Researcher: The site includes an unusual feature, the methionine at the very tip of the target chain, beside a short helix and the edge of a strand. The target is a gas vesicle protein from the Patescibacteria group, possibly a single domain of it.

Target sequence: MISQVRDKVRKFLKETLEAEGEVRVVEIDKTNDGWEAIAEVAEINQYLATIKPEYRVFEKRLYTVKLNSDLEVSSYRQGGGGEKAREE

The binder is a nanobody, numbered sequentially along its chain.

Starting design: QVQLVETGGGLVQAGGSLRLSCAASGNISSIIDMGWFRQAPGKQRELVAAISTDGLTVYADSVKGRFTISRDNTKGSVYLQMNSLKPEDTAVYYCAAELPSSYKNGPDYWGRGTQVTVSS

The predicted pose of the binder on its target:
């Protein structure tokens, strides 16, 4: 249940964002309709990398992922809980 | 096979505290998640709290801030500290354990349950 949610969220974000950095689930909540998770994702700062290649640095960004009761991802968004989810 | 045995239930006045313990025995090295569920008469069994091997926790909204789950992976034990108990916390509390499975939703093993009764 929680480990299944963590693993599905990690895989989903890794694939969806094509993340080169680590994906770490930091919070899971049970909702009436399923689950909500917050994950920290290390992503390349594309602005700095565009300026100079040696400026390829990872920035940690938060994402919120919602899953239904069948552990299928239903939406995600960037942010730790303040923005509306984007449906997939 | 895994066996789960709960202890620590009982009768307590509202505002009081109880600590539930669950001991796992058998093939415990494969357990990934452990947790507590509860069932009041006439209601469906509901999740109270769960914890992964790496310490990730989840709580039901009704118990957040009052209940704390913890785990000893080497002993295969899980604990539930219940503070500020309310009459609505009255239920049979079940320990549960989950094995790795891509095809299942929910726990693979359940304890016999322990009664918690909170008097007003």
């Amino acid at each position: 249940m929680i480990s299944q949610v963590r693993d599905k969220v990690r895989k989903f974000l890794k694939e969806t964002l094509e993340a080169e950095g680590e994906v770490r689930v930091v919070e899971i909540d049970k909702t009436n309709d399923g689950w909500e998770a917050i994950a920290e994702v290390a992503e390349i700062n594309q602005y700095l990398a565009t300026i100079k290649p040696e400026y390829r640095v990872f920035e940690k960004r938060l994402y919120t992922v919602k899953l239904n009761s069948d552990l299928e991802v239903s939406s995600y968004r960037q942010g730790g809980g303040g923005e509306k989810a984007r449906e997939e | 096979q895994v066996q789960l045995v709960e202890t620590g239930g009982g009768l307590v006045q509202a505002g009081g505290s109880l600590r539930l313990s669950c001991a796992a025995s058998g093939n415990i090295s494969s357990i990934i998640d452990m947790g507590w569920f509860r069932q009041a008469p006439g209601k469906q069994r509901e999740l109270v709290a769960a914890i992964s091997t790496d310490g990730l926790t989840v709580y039901a909204d009704s118990v957040k801030g009052r209940f704390t789950i913890s785990r000893d992976n080497t002993k295969g034990s899980v604990y539930l500290q219940m503070n500020s108990l309310k009459p609505e916390d009255t239920a049979v509390y079940y320990c549960a354990a989950e094995l790795p499975s891509s095809y299942k939703n929910g726990p693979d093993y359940w304890g016999r349950g322990t009664q918690v009764t909170v008097s007003s």

How does it sit?

Modeller: All structures and outcomes here are computed, so any statement about binding is a prediction rather than a measurement. Binder D33 and E98 hydrogen-bond to the start of the target chain, while L56 and V58 in CDR2 lie against the strand around target I28. Binder D54 and K64 form salt bridges with target R6 and D29, respectively.

Researcher: The first round swaps a CDR2 serine for isoleucine. How does S52I fare?

Modeller: It comes out behind in the prediction. The serine only grazes target I2, S3 and R6. With isoleucine the complex has no reliable placement, so the contacts offer no explanation.

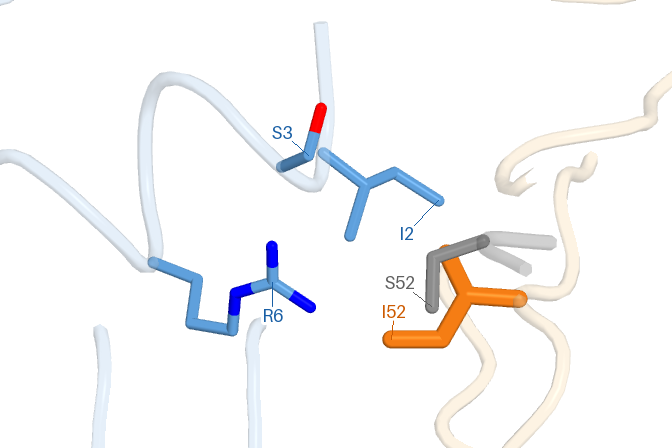
S52I beside target I2, S3 and R6, with the old side chain gray, the new one orange and target residues blue. Only one of the repeated predictions is pictured each time, with dashes for its possible hydrogen bonds; the text counts only contacts that most of the models share.

Researcher: What about D54W, T57L and N105Y together?

Modeller: The set is computed to be unfavorable. Binder T57 and N105 had little or no contact, but tryptophan cannot replace the salt bridge from D54 to target R6. That is a plausible cost, though the variant's position is uncertain.

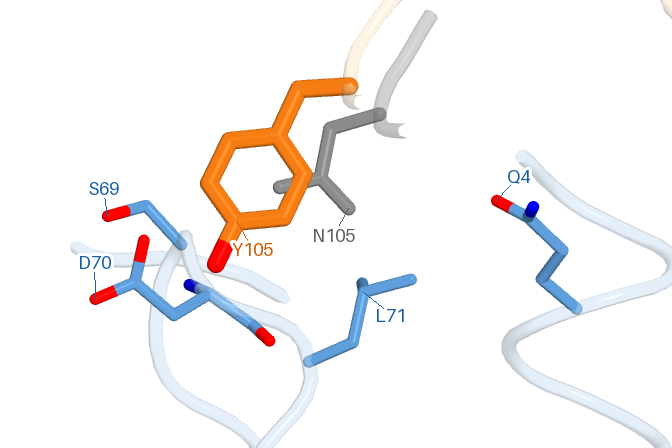
N105Y laid onto the earlier pose, near target Q4, S69, D70 and L71.

Researcher: And V58A, in CDR2?

Modeller: This swap comes out ahead in the prediction and gives the best design so far. Valine touched target I2, I28 and D29, and alanine keeps only I28. However, framework L47 now reaches target W35, and K64 gains a salt bridge to target E27. The smaller side chain probably lets the surfaces settle closer.

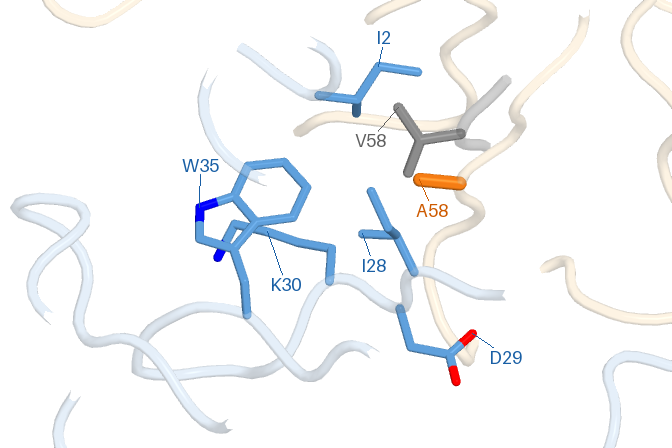
V58A with target I2, I28, D29, K30 and W35.

Researcher: Building on that, what does P107V do in CDR3?

Modeller: The prediction is essentially unchanged, and proline stays. Either residue merely brushes target M1.

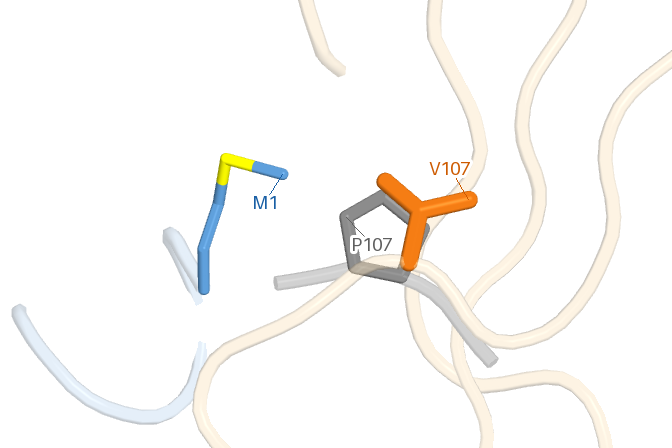
P107V next to target M1.

Researcher: How about D33Q with S52A?

Modeller: The pair is computed to be unfavorable, with no dependable pose. Binder S52 made only light contact, but D33 in CDR1 hydrogen-bonded to the backbone of target M1, I2 and S3 and to the S3 side chain. A short carboxylate suits the exposed NH groups at the start of a helix, and the longer, neutral glutamine may fit them poorly.

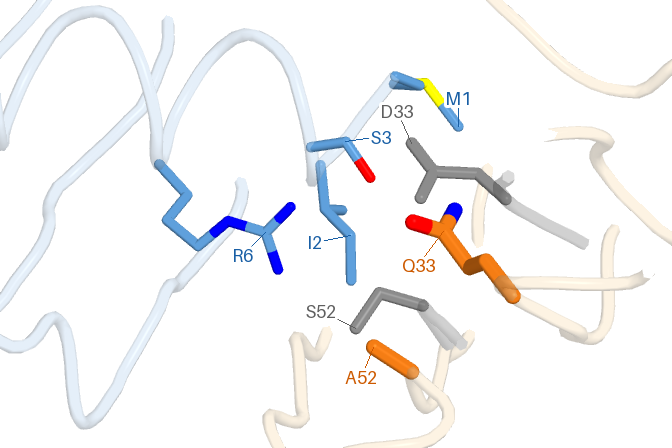
D33Q and S52A with target M1, I2, S3 and R6.

Researcher: Next are D33T, T57F and E98T.

Modeller: They come out far behind in the prediction, and the binder finds no clear position. Binder T57 was peripheral, whereas D33 and E98 both bonded to the start of the target chain. Removing both acids may be the problem, but no swap is isolated.

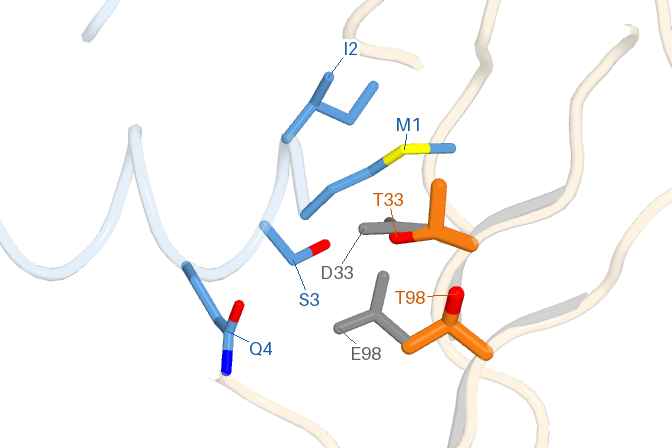
D33T and E98T laid onto the earlier pose, with target M1, I2, S3 and Q4.

Researcher: What if CDR2 takes S52G, L56I and Y59K?

Modeller: That is computed to be unfavorable. K59 makes backbone hydrogen bonds to target I28 and K30, and binder A58 reaches target I2. But I56 trades leucine's contact with target R6 for one with V26, and G52 no longer grazes S3 or R6. Losing touch with the helix may outweigh the gains.

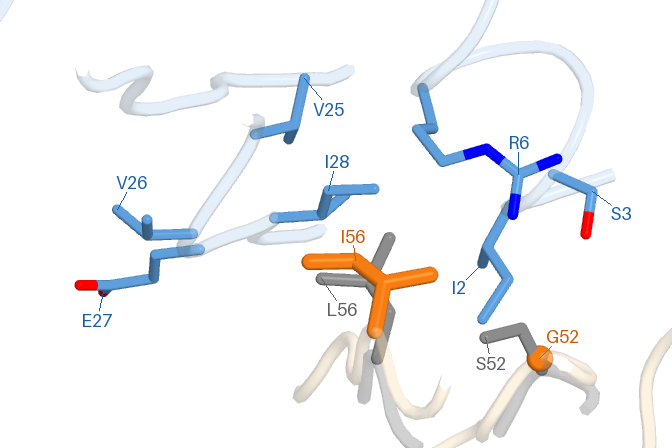
L56I and S52G with target I2, S3, R6 and V25 to I28.

Researcher: And I51S, L56F and T57M?

Modeller: The prediction puts them far behind, without a trustworthy pose. Binder I51 and T57 hardly met the target, while L56 nestled among target R6, V25 and I28. A rigid ring may not fit there, and serine at 51 could also loosen the nanobody's core.

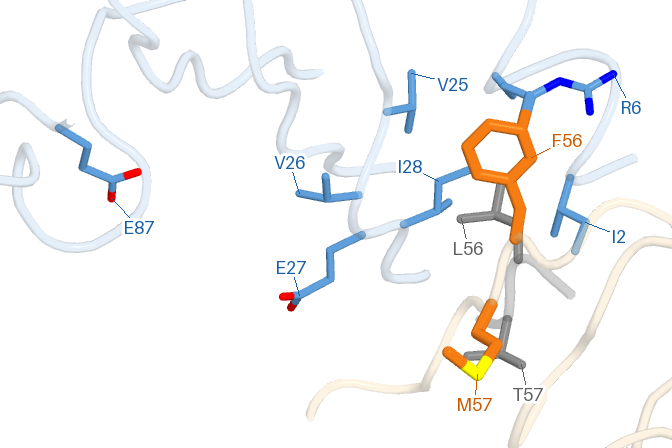
L56F and T57M with target I2, R6 and V25 to I28.

Researcher: What does L56A do alone?

Modeller: It is computed to be strongly unfavorable, and the pose becomes uncertain. This single swap shows that the leucine matters. Alanine is presumably too short to cover target V25, I28 and the nonpolar stem of R6.

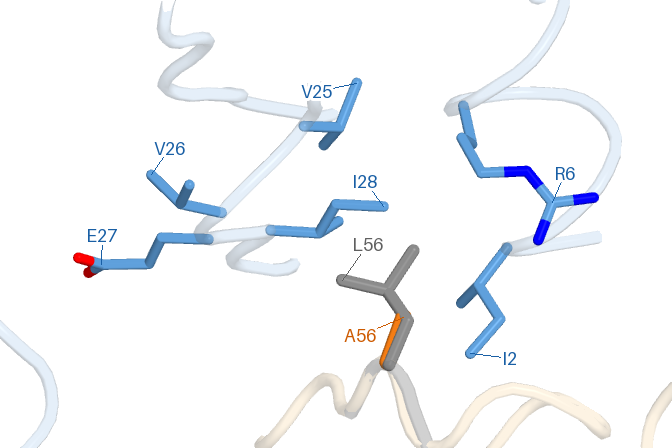
L56A laid onto the earlier pose, with target I2, R6 and V25 to I28.

Researcher: Then S52R, L56V and Y59H?

Modeller: This trio comes out far behind in the prediction, with no settled placement. Binder S52 and Y59 touched only lightly before. Valine shortens the reach of position 56, and arginine at 52 would put positive charge near target R6, so either could contribute.

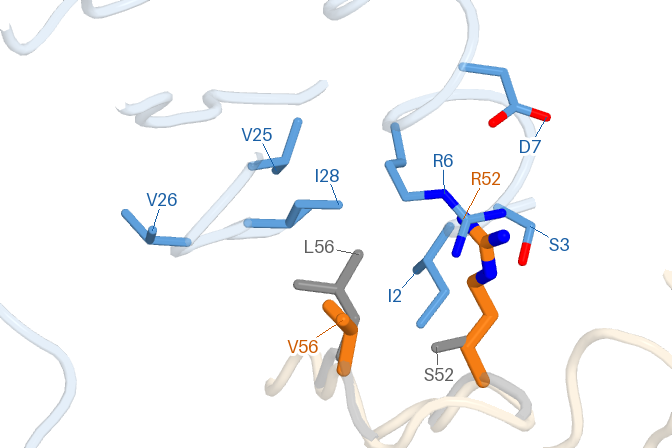
L56V and S52R laid onto the earlier pose, with target I2, R6, V25 and I28.

Researcher: In CDR3, how do E98S and Y103K fare?

Modeller: They are computed to be favorable, and both join the best design so far. Serine gives up the glutamate's hydrogen bond and packing with target M1, and position 103 has no steady contact either way. Binder D33 loses its own bond to M1 but now packs against it, as does A50, while K104 gains a backbone hydrogen bond to target Q4. The smaller residue at 98 may let the target's tip reseat.

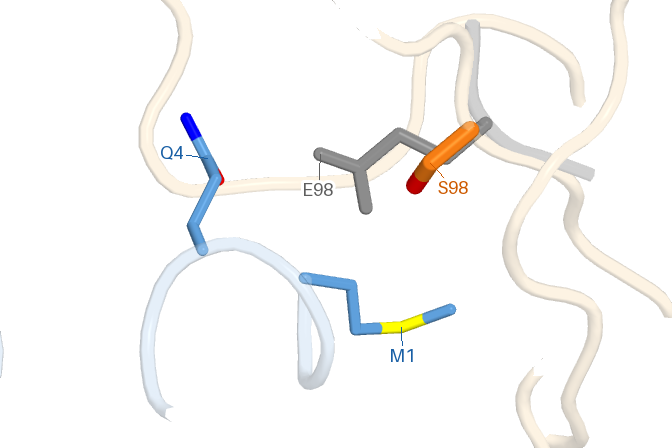
E98S with target M1 and Q4.

Researcher: From there, what about D33N, D54T and P107I?

Modeller: They fall far behind in the prediction and leave the pose unresolved. Binder P107 only skimmed target M1. The other swaps neutralize both the acid at the start of the target helix and the partner of target R6, which seems the likelier cause.

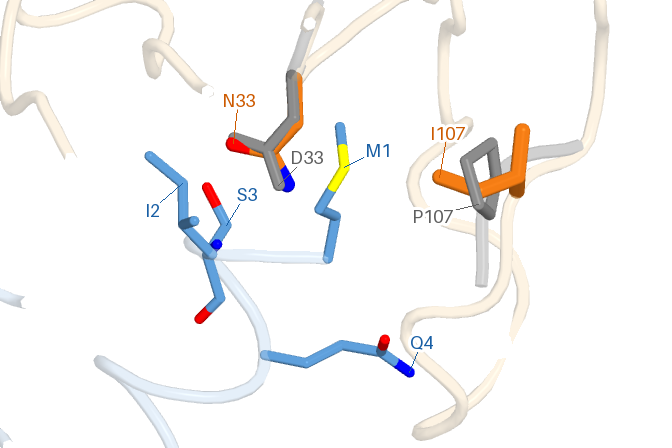
D33N and P107I laid onto the earlier pose, with target M1, I2, S3 and Q4.

Researcher: And I32E, P100R and N105L?

Modeller: These come out ahead in the prediction and are all carried forward. In CDR1, I32 only grazed target S3, whereas glutamate packs on it and forms a salt bridge with target R6. Binder L105 rests on target L71, as asparagine did, but is a better nonpolar match. R100, like the proline, makes no steady contact. The salt bridge is an appealing explanation, though it is not tested alone.

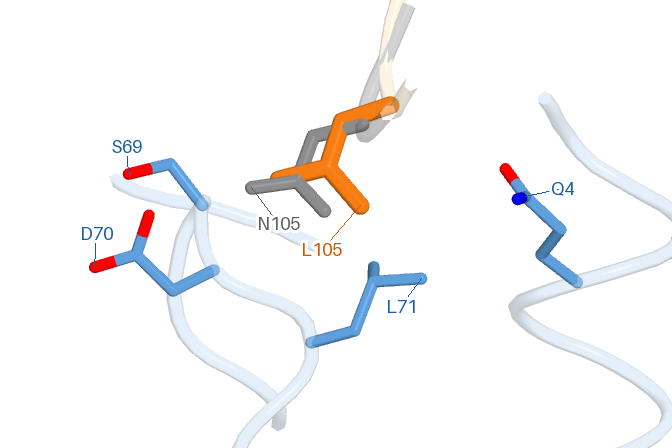
N105L with target Q4, S69, D70 and L71.

Researcher: What happens with S52I and K104S on this design?

Modeller: The pair is computed to be about neutral and is not kept. Isoleucine extends the serine's packing on target I2 to S3 and R6, and binder A58 reaches I2, but E32 loses its packing on S3. Position 104 keeps its bond to target Q4, which runs through the backbone.

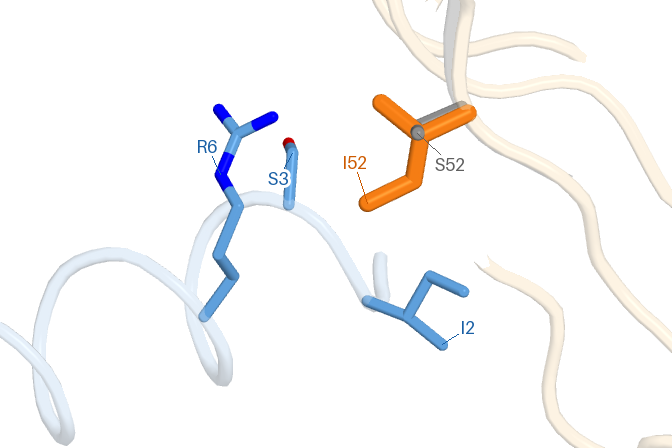
S52I with target I2, S3 and R6.

Researcher: How about tryptophans, with M34W, L56W and S98W?

Modeller: The result is computed to be strongly unfavorable, with no credible pose. Binder M34 and S98 sat at the edge of target M1, and L56 lay between the target's helix and strand. The large rings probably crowd at least one of these places.

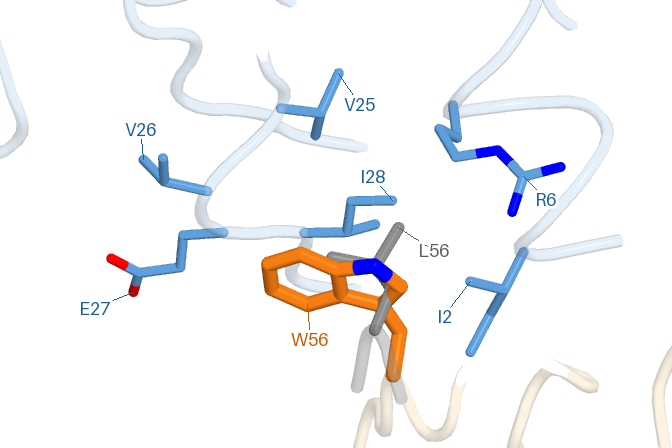
L56W with target I2, R6 and V25 to I28.

Researcher: And S52I with L99R and G106D?

Modeller: This combination comes out ahead in the prediction and becomes the best design so far. I52 again spreads across target I2, S3 and R6, while positions 99 and 106 have no steady contact before or after. Binder A58 gains target I2, S98 packs on M1, and D61 forms a backbone hydrogen bond with K30. Binder E32, F37 and K104 lose contacts with target S3, M1 and Q4, respectively. S52I has now appeared in losing, level and winning variants, so its value seems to depend on its surroundings, perhaps including the shape of CDR3.

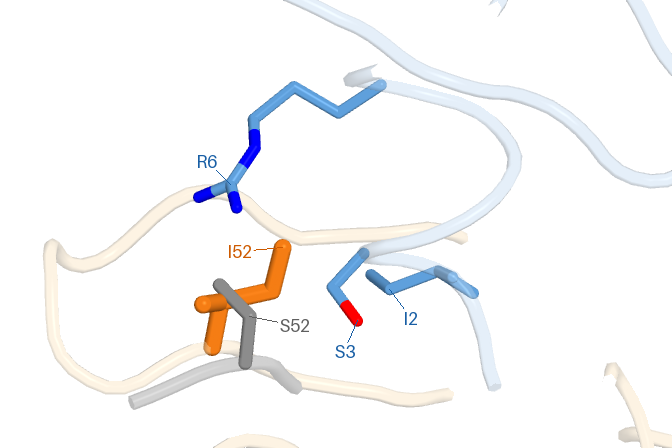
S52I with target I2, S3 and R6.

Researcher: What do A58W and A97Y do?

Modeller: They are computed to be unfavorable. W58 touches the same target I2 and I28 as alanine, and position 97 still only skims M1. Binder F37 regains M1, but L47 loses target K30 and W35, and L56 loses R6. Bulk at 58 may prop the surfaces apart, consistent with the V58A result.

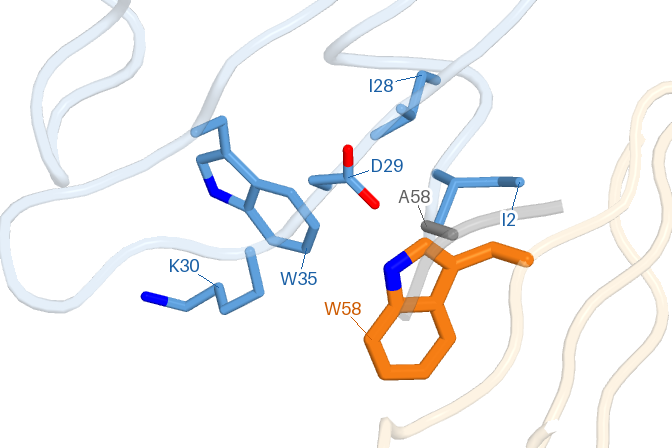
A58W with target I2, I28, D29, K30 and W35.

Researcher: And I52V with L56N?

Modeller: The pair comes out far behind in the prediction. Valine keeps target I2 and S3 but loses R6. Asparagine trades leucine's packing on target R6 and V25 to I28 for a hydrogen bond to the V25 backbone. Although binder D33 also regains its bond to target M1, polar contacts apparently cannot replace that nonpolar cover.

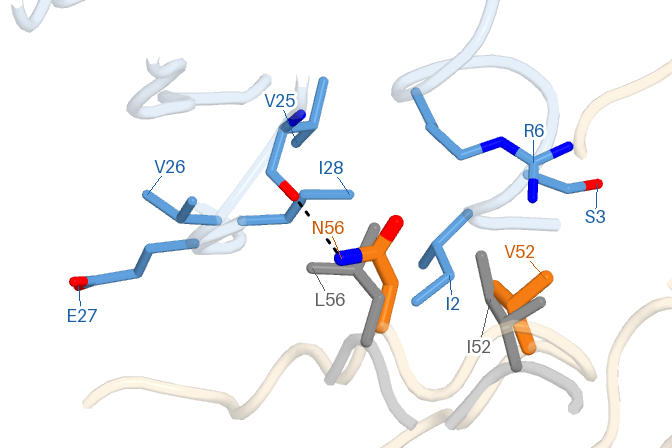
L56N and I52V with target I2, S3, R6 and V25 to I28.

Researcher: What about A50I, in CDR2?

Modeller: This swap is computed to be strongly unfavorable. Isoleucine adds target M1 to alanine's contact with I2, and binder E32, F37 and K104 recover their contacts. Yet binder Y59 and D61 lose their backbone hydrogen bonds to target K30. D61 also moves away from the like charge of target D29, but that relief seems insufficient. The extra bulk probably tilts the binder off the strand.

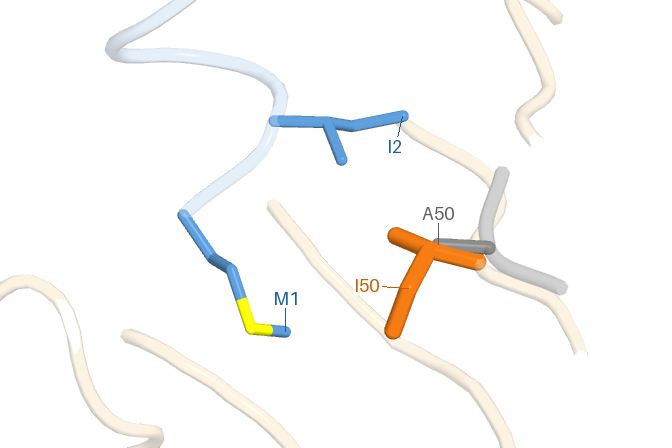
A50I with target M1 and I2.

Researcher: Which design is best overall?

Modeller: The one carrying I32E, S52I, V58A, E98S, L99R, P100R, Y103K, N105L and G106D. It comes out far ahead of the start in the prediction, with moderate confidence in the modelled interface.

Final design: QVQLVETGGGLVQAGGSLRLSCAASGNISSIEDMGWFRQAPGKQRELVAAIITDGLTAYADSVKGRFTISRDNTKGSVYLQMNSLKPEDTAVYYCAASRRSSKKLDPDYWGRGTQVTVSS

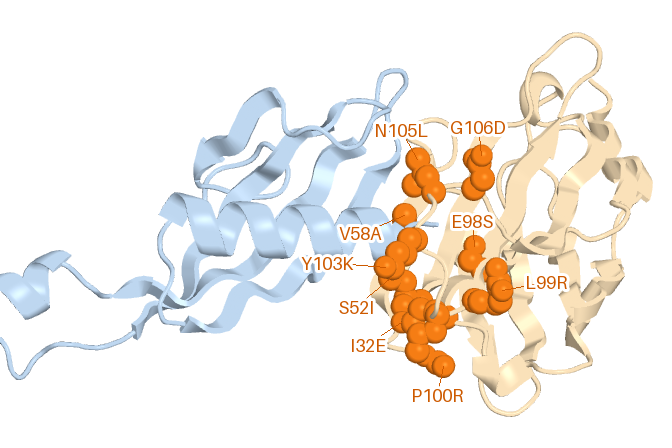
The whole final complex, with the target pale blue, the binder pale orange and side chains that differ from the start as orange spheres.

Researcher: So what does this target want from a binder?

Modeller: The predictions favor leucine at binder position 56, spanning target R6 and V25 to I28, with alanines at 50 and 58 that appear to let Y59 and D61 bond to the target backbone. They favor acids facing the helix, with D33 at its start and E32 and D54 paired with target R6, although these were only changed alongside other swaps.

In the best design, binder K64 pairs with target E27 and D29, and L47 covers K30 and W35. Target M1 is held by a small S98, by P107 and by L105, which also reaches W35 and L71. Isoleucine suits binder position 52 only in some settings.

The predictions argue against bulk at 50 or 58, replacing L56, and removing the acids at 33 and 54. Added contacts are not expected to help if they pull the binder away from the target's strand.